Interviewer: The target is a nucleoside-diphosphate sugar epimerase from Paenibacillus, possibly just one domain of it.

Target sequence: MKVQSKITKVLQHMAHTHEQMARILDAERHVAVRMSQIVHDLPDADPDFGGFSGLVESSGQVNKNIIAYLNALADLEEAMAEGVGRVIKELNGQEEE

Starting minibinder: MELERLIEAARAFEEALERFIEVNEEAMEEVEEAREEIDDDDDDDLIEALAELGETNMEIIRAAARVLRSLRRLIEKLERAAR

Predicted starting complex, target first:
């Protein structure tokens, strides 16, 4: 009846999710590149130079937010892998993989 | 069709993760170089902030590797189902 249609929609949502995760991660990569450029330029800075330590601390805080995001993504990927396994087993209830 | 689109999207994400890890490895190298060059400086707040930043770079790499392992499990299941 509608099992095939629901499976198709699940697969479409999973594909869309991965496309968006790739775009978000690409944006985070650009942030990492910019933070690395700031660090590259630091060795010639004067000590206690108006917020440089604060700028580096803020970069660390951005990284901590990214860490939380990645850990949530790891949980999501694990759940998707388990969910797909169940869908495949449901389909293979009549045929083997 | 839909299964192969998902595989393609998952592999694009895998590539994004690999690039992200590479950039963060390079960022960690920049942090270490900056710490060595500033290490003879008396700006303890900056040195401490750089040490903490380097630790977060390592944690990002570990978290991304965890995502990558789970993602590769998903891709393996999808490719098996596509056969």
């Amino acid at each position: 009846m509608k099992v095939q249609s629901k499976i198709t929609k699940v697969l479409q949502h999973m594909a869309h999710t991965h496309e968006q995760m790739a775009r978000i991660l690409d944006a985070e990569r650009h942030v990492a590149v910019r933070m690395s450029q700031i660090v590259h330029d630091l060795p010639d800075a004067d000590p206690d130079f108006g917020g440089f330590s604060g700028l580096v601390e803020s970069s660390g805080q951005v990284n901590k937010n990214i860490i939380a995001y990645l850990n949530a993504l790891a949980d999501l990927e694990e759940a998707m892998a388990e969910g797909v396994g169940r869908v495949i087993k449901e389909l293979n209830g009549q045929e083997e993989e | 069709m839909e299964l192969e689109r998902l595989i393609e999207a998952a592999r694009a994400f895998e590539e994004a993760l690999e690039r992200f890890i590479e950039v963060n490895e390079e960022a960690m190298e920049e942090v270490e170089e900056a710490r060595e060059e500033i290490d003879d400086d008396d700006d303890d707040d900056l040195i401490e902030a750089l040490a903490e930043l380097g630790e977060t770079n390592m944690e990002i790499i570990r978290a991304a590797a965890r995502v990558l392992r789970s993602l590769r499990r998903l891709i393996e299941k999808l490719e098996r189902a596509a056969r």

Designer: Every structure here, and every effect on binding, is a computed prediction rather than a measurement.

Interviewer: Is the variant with Leu74 to Ile, in the binder's second helix, predicted to bind more strongly?

Designer: Yes, it appears to, and it becomes the incumbent. Leucine lies against target Met80, Ala81 and Val84; isoleucine trades Val84 for Glu77. Branching nearer the backbone may suit this mostly hydrophobic patch, though binder Arg66 also gains a salt bridge to target Glu78.

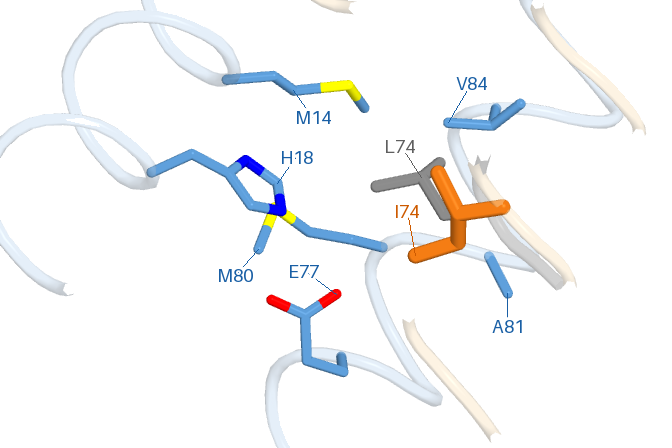
Leu74 to Ile near target Glu77, Met80, Ala81 and Val84, with the old side chain gray, the new one orange and target residues blue. Each close-up shows one of several predicted models, with close polar atoms joined by dashes; the text goes by what most predictions agree on, which may be fewer bonds.

Interviewer: Does the binder do better with Ala27 to Arg, in its first helix?

Designer: No, it is predicted to bind far worse. Alanine only grazes target Ser36, whereas arginine reaches target Ala32, Met35 and Ser36 and hydrogen-bonds to Asn63. Despite those contacts, a long, charged side chain probably fits poorly between the helices.

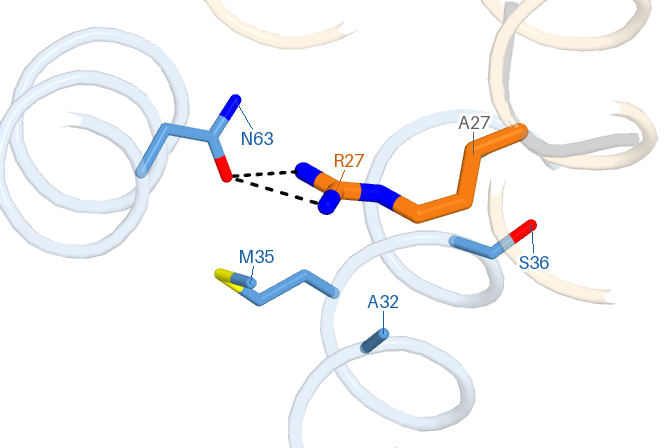
Ala27 to Arg with target Ala32, Met35, Ser36 and Asn63.

Interviewer: Is Arg66 to Glu, in the second helix, likely to strengthen binding?

Designer: No, the prediction is that it weakens it. Arginine rests on target Ala74 and forms salt bridges with Asp75 and Glu78. Glutamate keeps no lasting contact, plausibly because that acidic patch repels it.

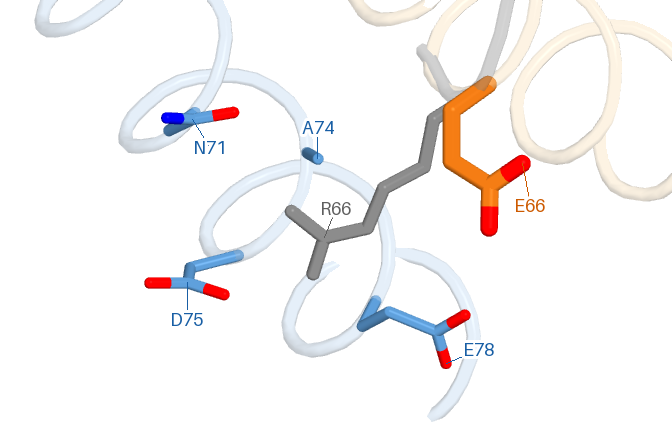
Arg66 to Glu with target Ala74, Asp75 and Glu78.

Interviewer: Tighter or looser after Ala12 to Leu, in the first helix?

Designer: Neither, by the prediction, so the incumbent stays. Both side chains merely brush target Ala22, and the extra hydrophobic bulk finds nothing more to cover.

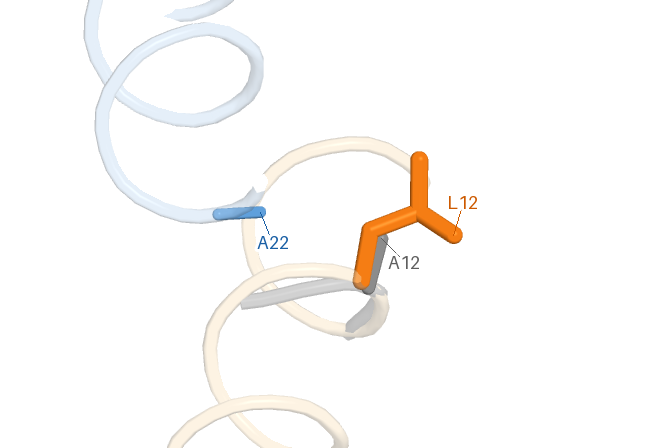
Ala12 to Leu beside target Ala22.

Interviewer: True or false: Glu30 to Thr, in the first helix, would cost some binding.

Designer: False; predicted binding is retained, without a gain. Glutamate hydrogen-bonds to target His40. Threonine still touches His40, adds target Val39 and hydrogen-bonds to Ser36 instead, so one polar contact may compensate for the other.

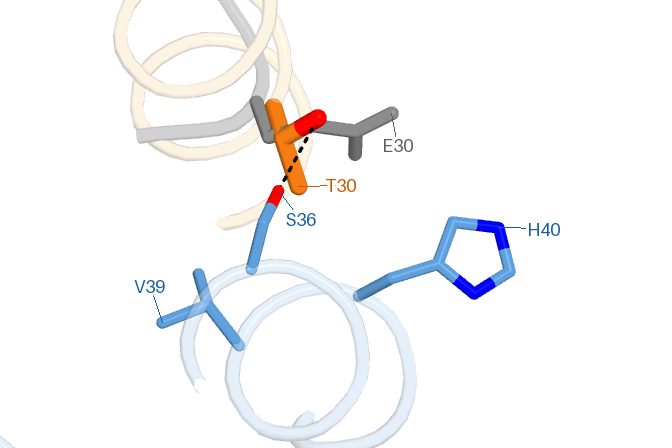
Glu30 to Thr with target Ser36, Val39 and His40.

Interviewer: Could Leu71 to Asp with Leu78 to Ile, both in the second helix, give a tighter hold?

Designer: Yes, the modelled hold is tighter, and both join Ile74 in the incumbent. Leu71 hardly meets target His18 and Glu77, while aspartate hydrogen-bonds to His18, albeit near Glu77's negative charge. Leu78 leans on target Val84, while isoleucine only skims Val84 and Ile88. The hydrogen bond is a tempting explanation, but neither replacement appears alone.

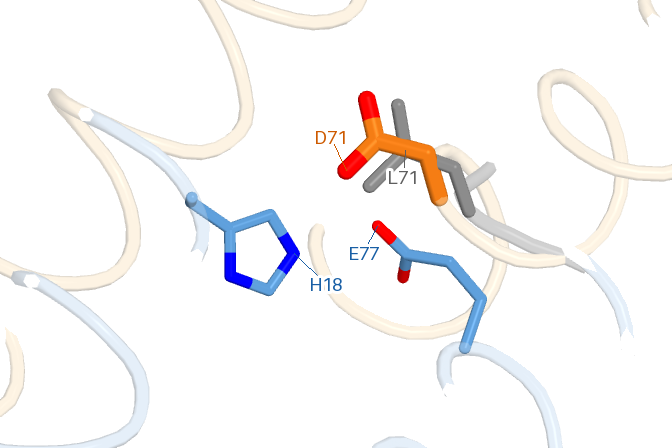
Leu71 to Asp with target His18 and Glu77.

Interviewer: Is the Asp71 to Glu variant predicted to bind more strongly?

Designer: No, it appears to bind more weakly. Glutamate keeps the hydrogen bond to target His18 but presses against target Glu77, adding a backbone hydrogen bond, while binder Phe13 loses touch with Glu77. The longer acid may crowd a residue of the same charge.

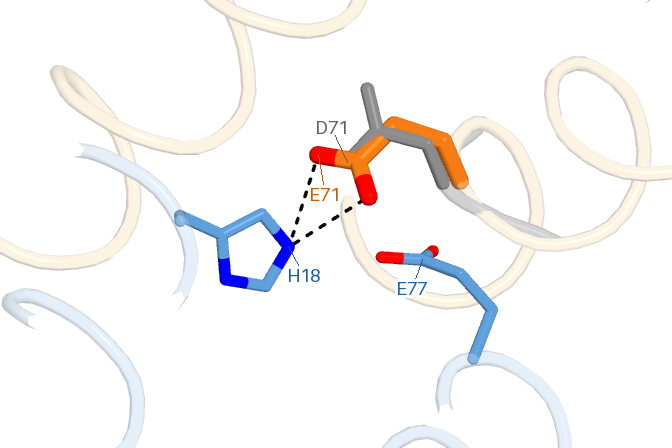
Asp71 to Glu with target His18 and Glu77.

Interviewer: Does the binder do better with Thr56 to Tyr, in the second helix?

Designer: No, worse in the prediction. Both touch target Asn63 and Lys64, but tyrosine adds Gly60 and gives up the hydrogen bond to Asn63. Binder Leu46 also leaves target Ser53 and Val56, suggesting that the ring disturbs how the helix sits.

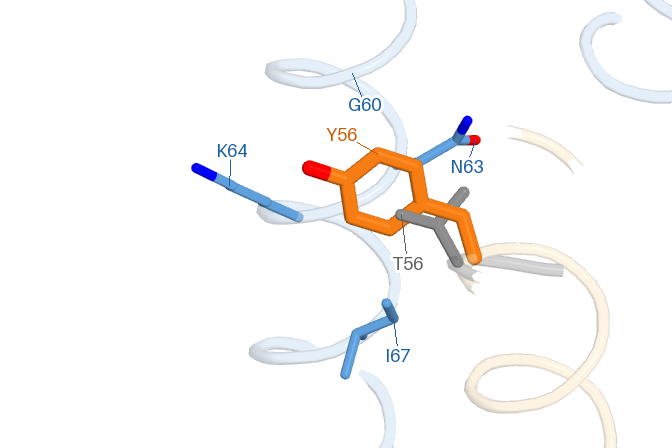
Thr56 to Tyr with target Gly60, Asn63 and Lys64.

Interviewer: Are Arg5 to Glu and Phe20 to Leu, together in the first helix, likely to strengthen binding?

Designer: No, they are predicted to weaken it greatly. Position 5 loses its salt bridge and now places an acid near target Glu19. Leucine keeps target Glu28 and Arg29 but loses the phenylalanine's contacts with Leu25 and Ile66. Repulsion, thinner packing or both could be responsible.

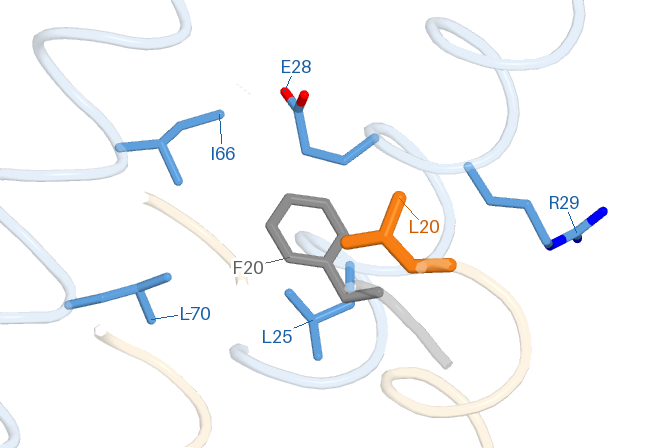
Phe20 to Leu with target Leu25, Glu28, Arg29 and Ile66.

Interviewer: Tighter or looser after Phe20 to Ile with Arg66 to Leu?

Designer: Neither, as computed, and the incumbent stands. Isoleucine loses target Ile66 but holds Leu25, Glu28 and Arg29. Leucine forfeits the salt bridges to target Asp75 and Glu78. That suggests the trouble with glutamate at binder position 66 is its charge, more than the missing bridges.

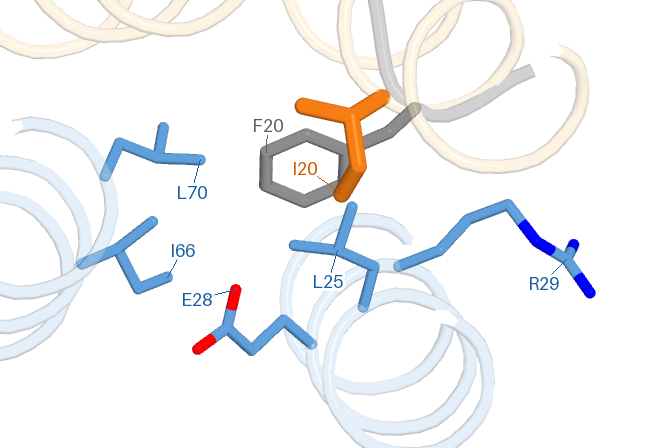
Phe20 to Ile with target Leu25, Glu28, Arg29 and Ile66.

Interviewer: True or false: Glu2 to Asp, in the opening loop, with Ala63 to Leu, in the second helix, would cost some binding.

Designer: False; binding is expected to stay level, so neither is kept. Aspartate retains target Thr8 and Leu11 and adds a hydrogen bond to Thr8. Leucine extends alanine's contact with target Leu70 to Ile67 and Asn71. Losses elsewhere, such as binder Phe13 leaving target Leu25, may offset these gains.

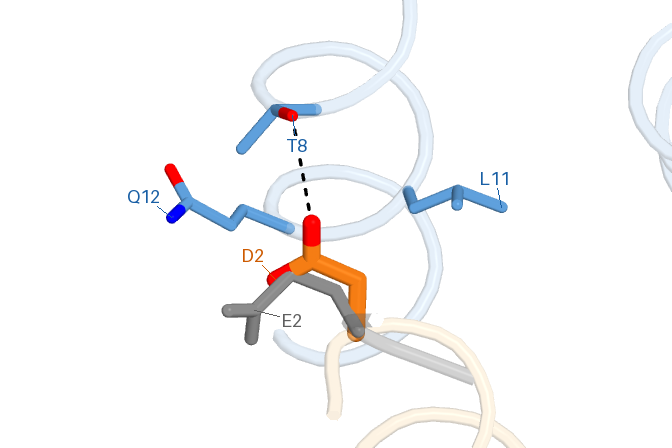
Glu2 to Asp with target Thr8, Leu11 and Gln12.

Interviewer: Could Ala63 to Trp give a tighter hold?

Designer: No, the predicted hold stays similar. The ring spreads from target Leu70 to Asn71 and Ala74, but binder Arg66 loses its bridge to target Asp75, and binder Asp71 its bond to target His18. There seems to be room here, with little reward for filling it.

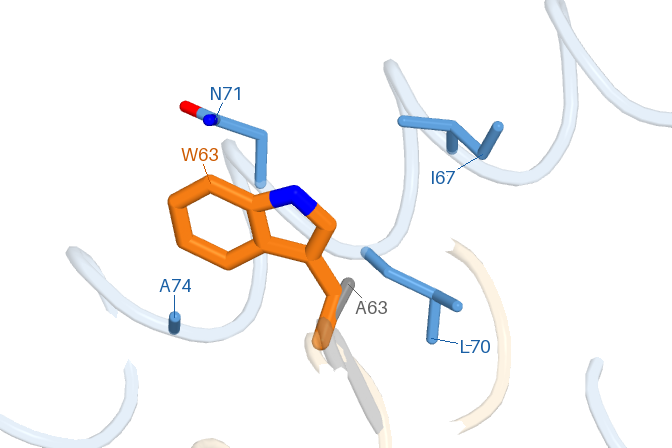
Ala63 to Trp with target Leu70, Asn71 and Ala74.

Interviewer: Is the variant with Phe13 to Val, in the first helix, predicted to bind more strongly?

Designer: No, it appears comparable. Valine keeps target His18, Met21 and Ala22 but no longer reaches Leu25, Leu73 or Glu77. Binder Ala16 picks up target Leu25, although the contacts don't really explain why so much can be spared.

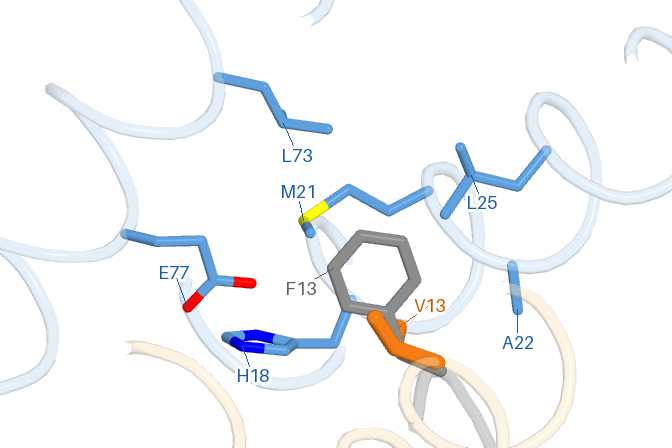
Phe13 to Val with target His18, Met21, Ala22, Leu25, Leu73 and Glu77.

Interviewer: Does the binder do better with Leu6 to Ala in the first helix and Leu53 to Val in the second?

Designer: No, it is modelled as far worse. Leu6 nestles against target Met14 and Ala15, which alanine scarcely reaches. Valine preserves Leu53's contacts with target Val56 and Ser59. Lost hydrophobic packing at position 6 is the more visible suspect, but both side chains shrink together.

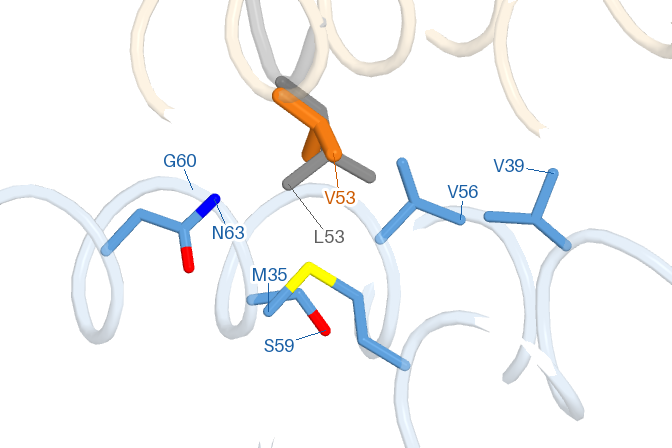
Leu53 to Val with target Val39, Val56 and Ser59.

Interviewer: Is Glu59 to Phe, in the second helix, likely to strengthen binding?

Designer: No, it is predicted to be neutral. Either side chain touches just target Ile67, so the ring apparently finds no pocket to fill.

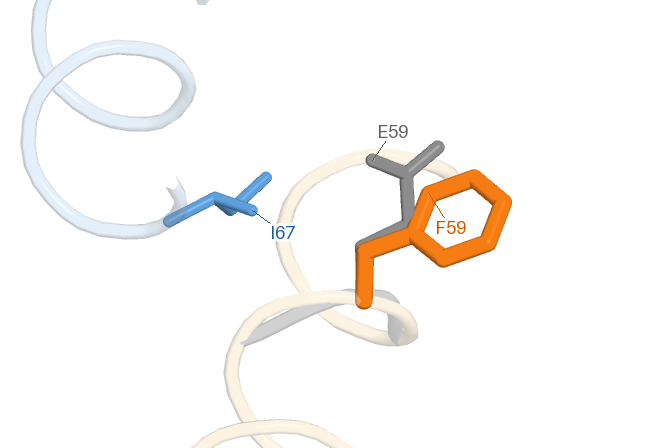
Glu59 to Phe beside target Ile67.

Interviewer: Tighter or looser after Arg5 to Asn?

Designer: Neither, really, in the model. Asparagine loses the salt bridge to target Glu19 and only grazes Ala15. The bridge therefore looks dispensable, and its loss alone is unlikely to explain the large drop in the variant carrying Glu5 and Leu20.

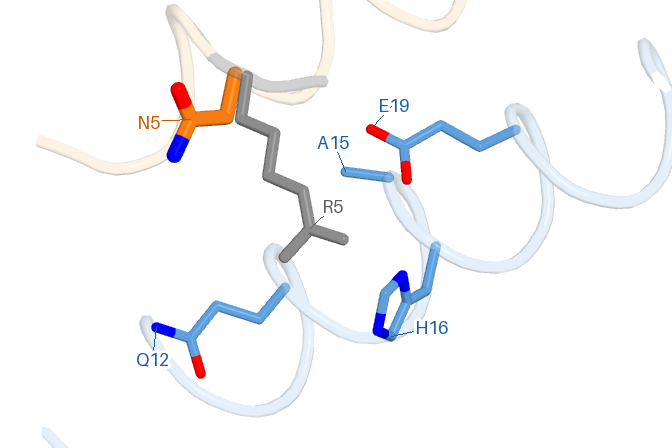
Arg5 to Asn with target Ala15 and Glu19.

Interviewer: True or false: Leu53 to Ile with Arg66 to Glu would cost some binding.

Designer: True, predicted binding drops. Isoleucine keeps target Val56 and Ser59, while glutamate again disengages from target Ala74, Asp75 and Glu78. That replacement is unfavorable by itself, so it may account for this result.

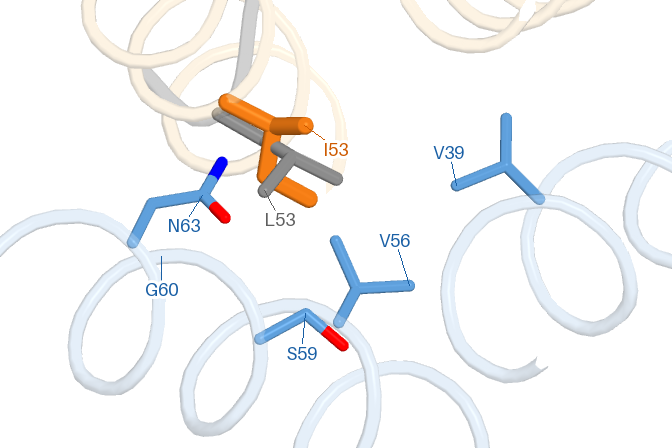
Leu53 to Ile with target Val39, Val56 and Ser59.

Interviewer: Could Phe20 to Tyr with Val31 to Tyr, both in the first helix, give a tighter hold?

Designer: No, the computed hold is similar, and neither is adopted. Tyr20 reproduces phenylalanine's contacts with target Leu25, Glu28, Arg29 and Ile66. Tyr31 keeps valine's contact with target Val39 and adds Ser36. Neither hydroxyl finds a hydrogen-bond partner on the target.

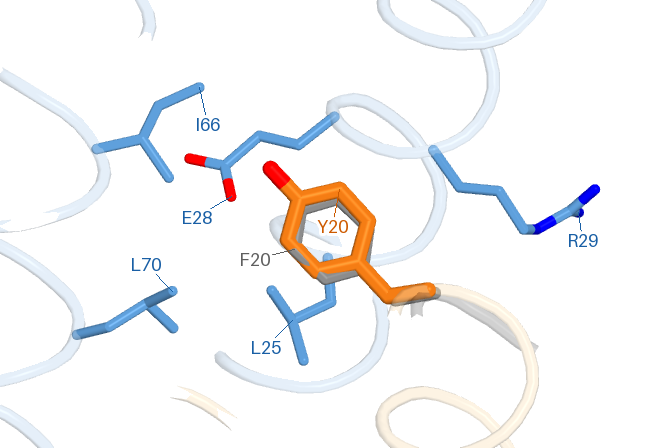
Phe20 to Tyr with target Leu25, Glu28, Arg29 and Ile66.

Interviewer: Is the variant with Leu17 to Phe, in the first helix, predicted to bind more strongly?

Designer: No, it appears to bind much more weakly. Leucine touches target Leu25, and the ring adds Leu70 and Leu73. However, binder Phe13, Ala16 and Phe20 lose target Leu25, Ala22 and Ile66, respectively, which suggests that the ring wedges into an already full space.

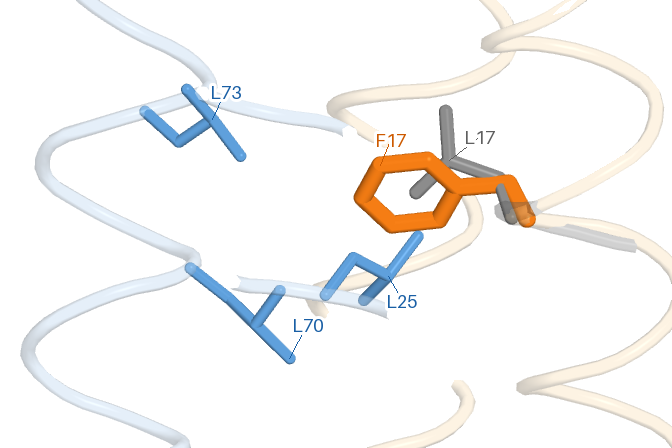
Leu17 to Phe with target Leu25, Leu70 and Leu73.

Interviewer: Which design comes out best overall?

Designer: The incumbent carrying Leu71 to Asp, Leu74 to Ile and Leu78 to Ile. It is predicted to bind better than the starting design, with a confidently modelled interface.

Its sequence: MELERLIEAARAFEEALERFIEVNEEAMEEVEEAREEIDDDDDDDLIEALAELGETNMEIIRAAARVLRSDRRIIEKIERAAR

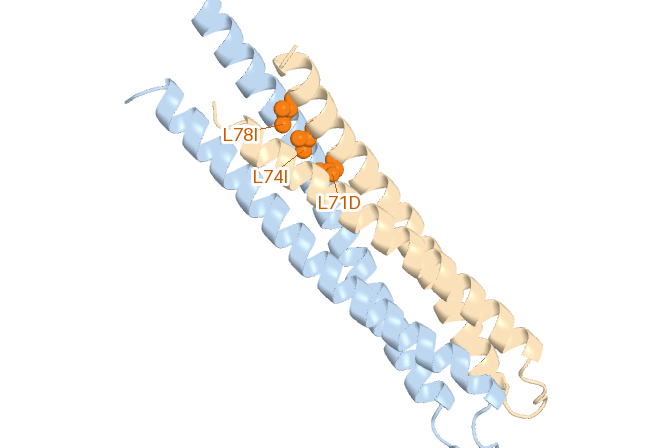
The whole final complex, with the target pale blue, the binder pale orange and side chains that differ from the start as orange spheres.

Interviewer: What does this target want from a binder?

Designer: The predictions favor two helices laying well-fitted hydrophobic side chains along the target's helices. On the first, binder Leu6 covers target Met14 and Ala15, while Phe13, Leu17 and Phe20 gather around target Leu25. On the second, binder Leu46, Leu50 and Leu53 meet target Val56, Ile60 meets target Ile66 and Ile67, and Ile74 meets target Met80 and Ala81. Binder positions 13 and 20 tolerate some smaller hydrophobic residues, but shrinking 6 and 53 together is strongly disfavored.

Among the binder's polar positions, the predictions favor threonine over tyrosine at 56, facing target Asn63, and aspartate over glutamate at 71, facing target His18. Position 66 can be positive or uncharged, but glutamate there, beside target Asp75 and Glu78, is disfavored. Position 5 accepts arginine or asparagine, while an acid near target Glu19 remains suspect.

Extra bulk at binder positions 12, 59 and 63 brings no predicted gain. The clearest replacements to avoid are phenylalanine at 17 and arginine at 27, which both touch more of the target yet are predicted to bind far worse.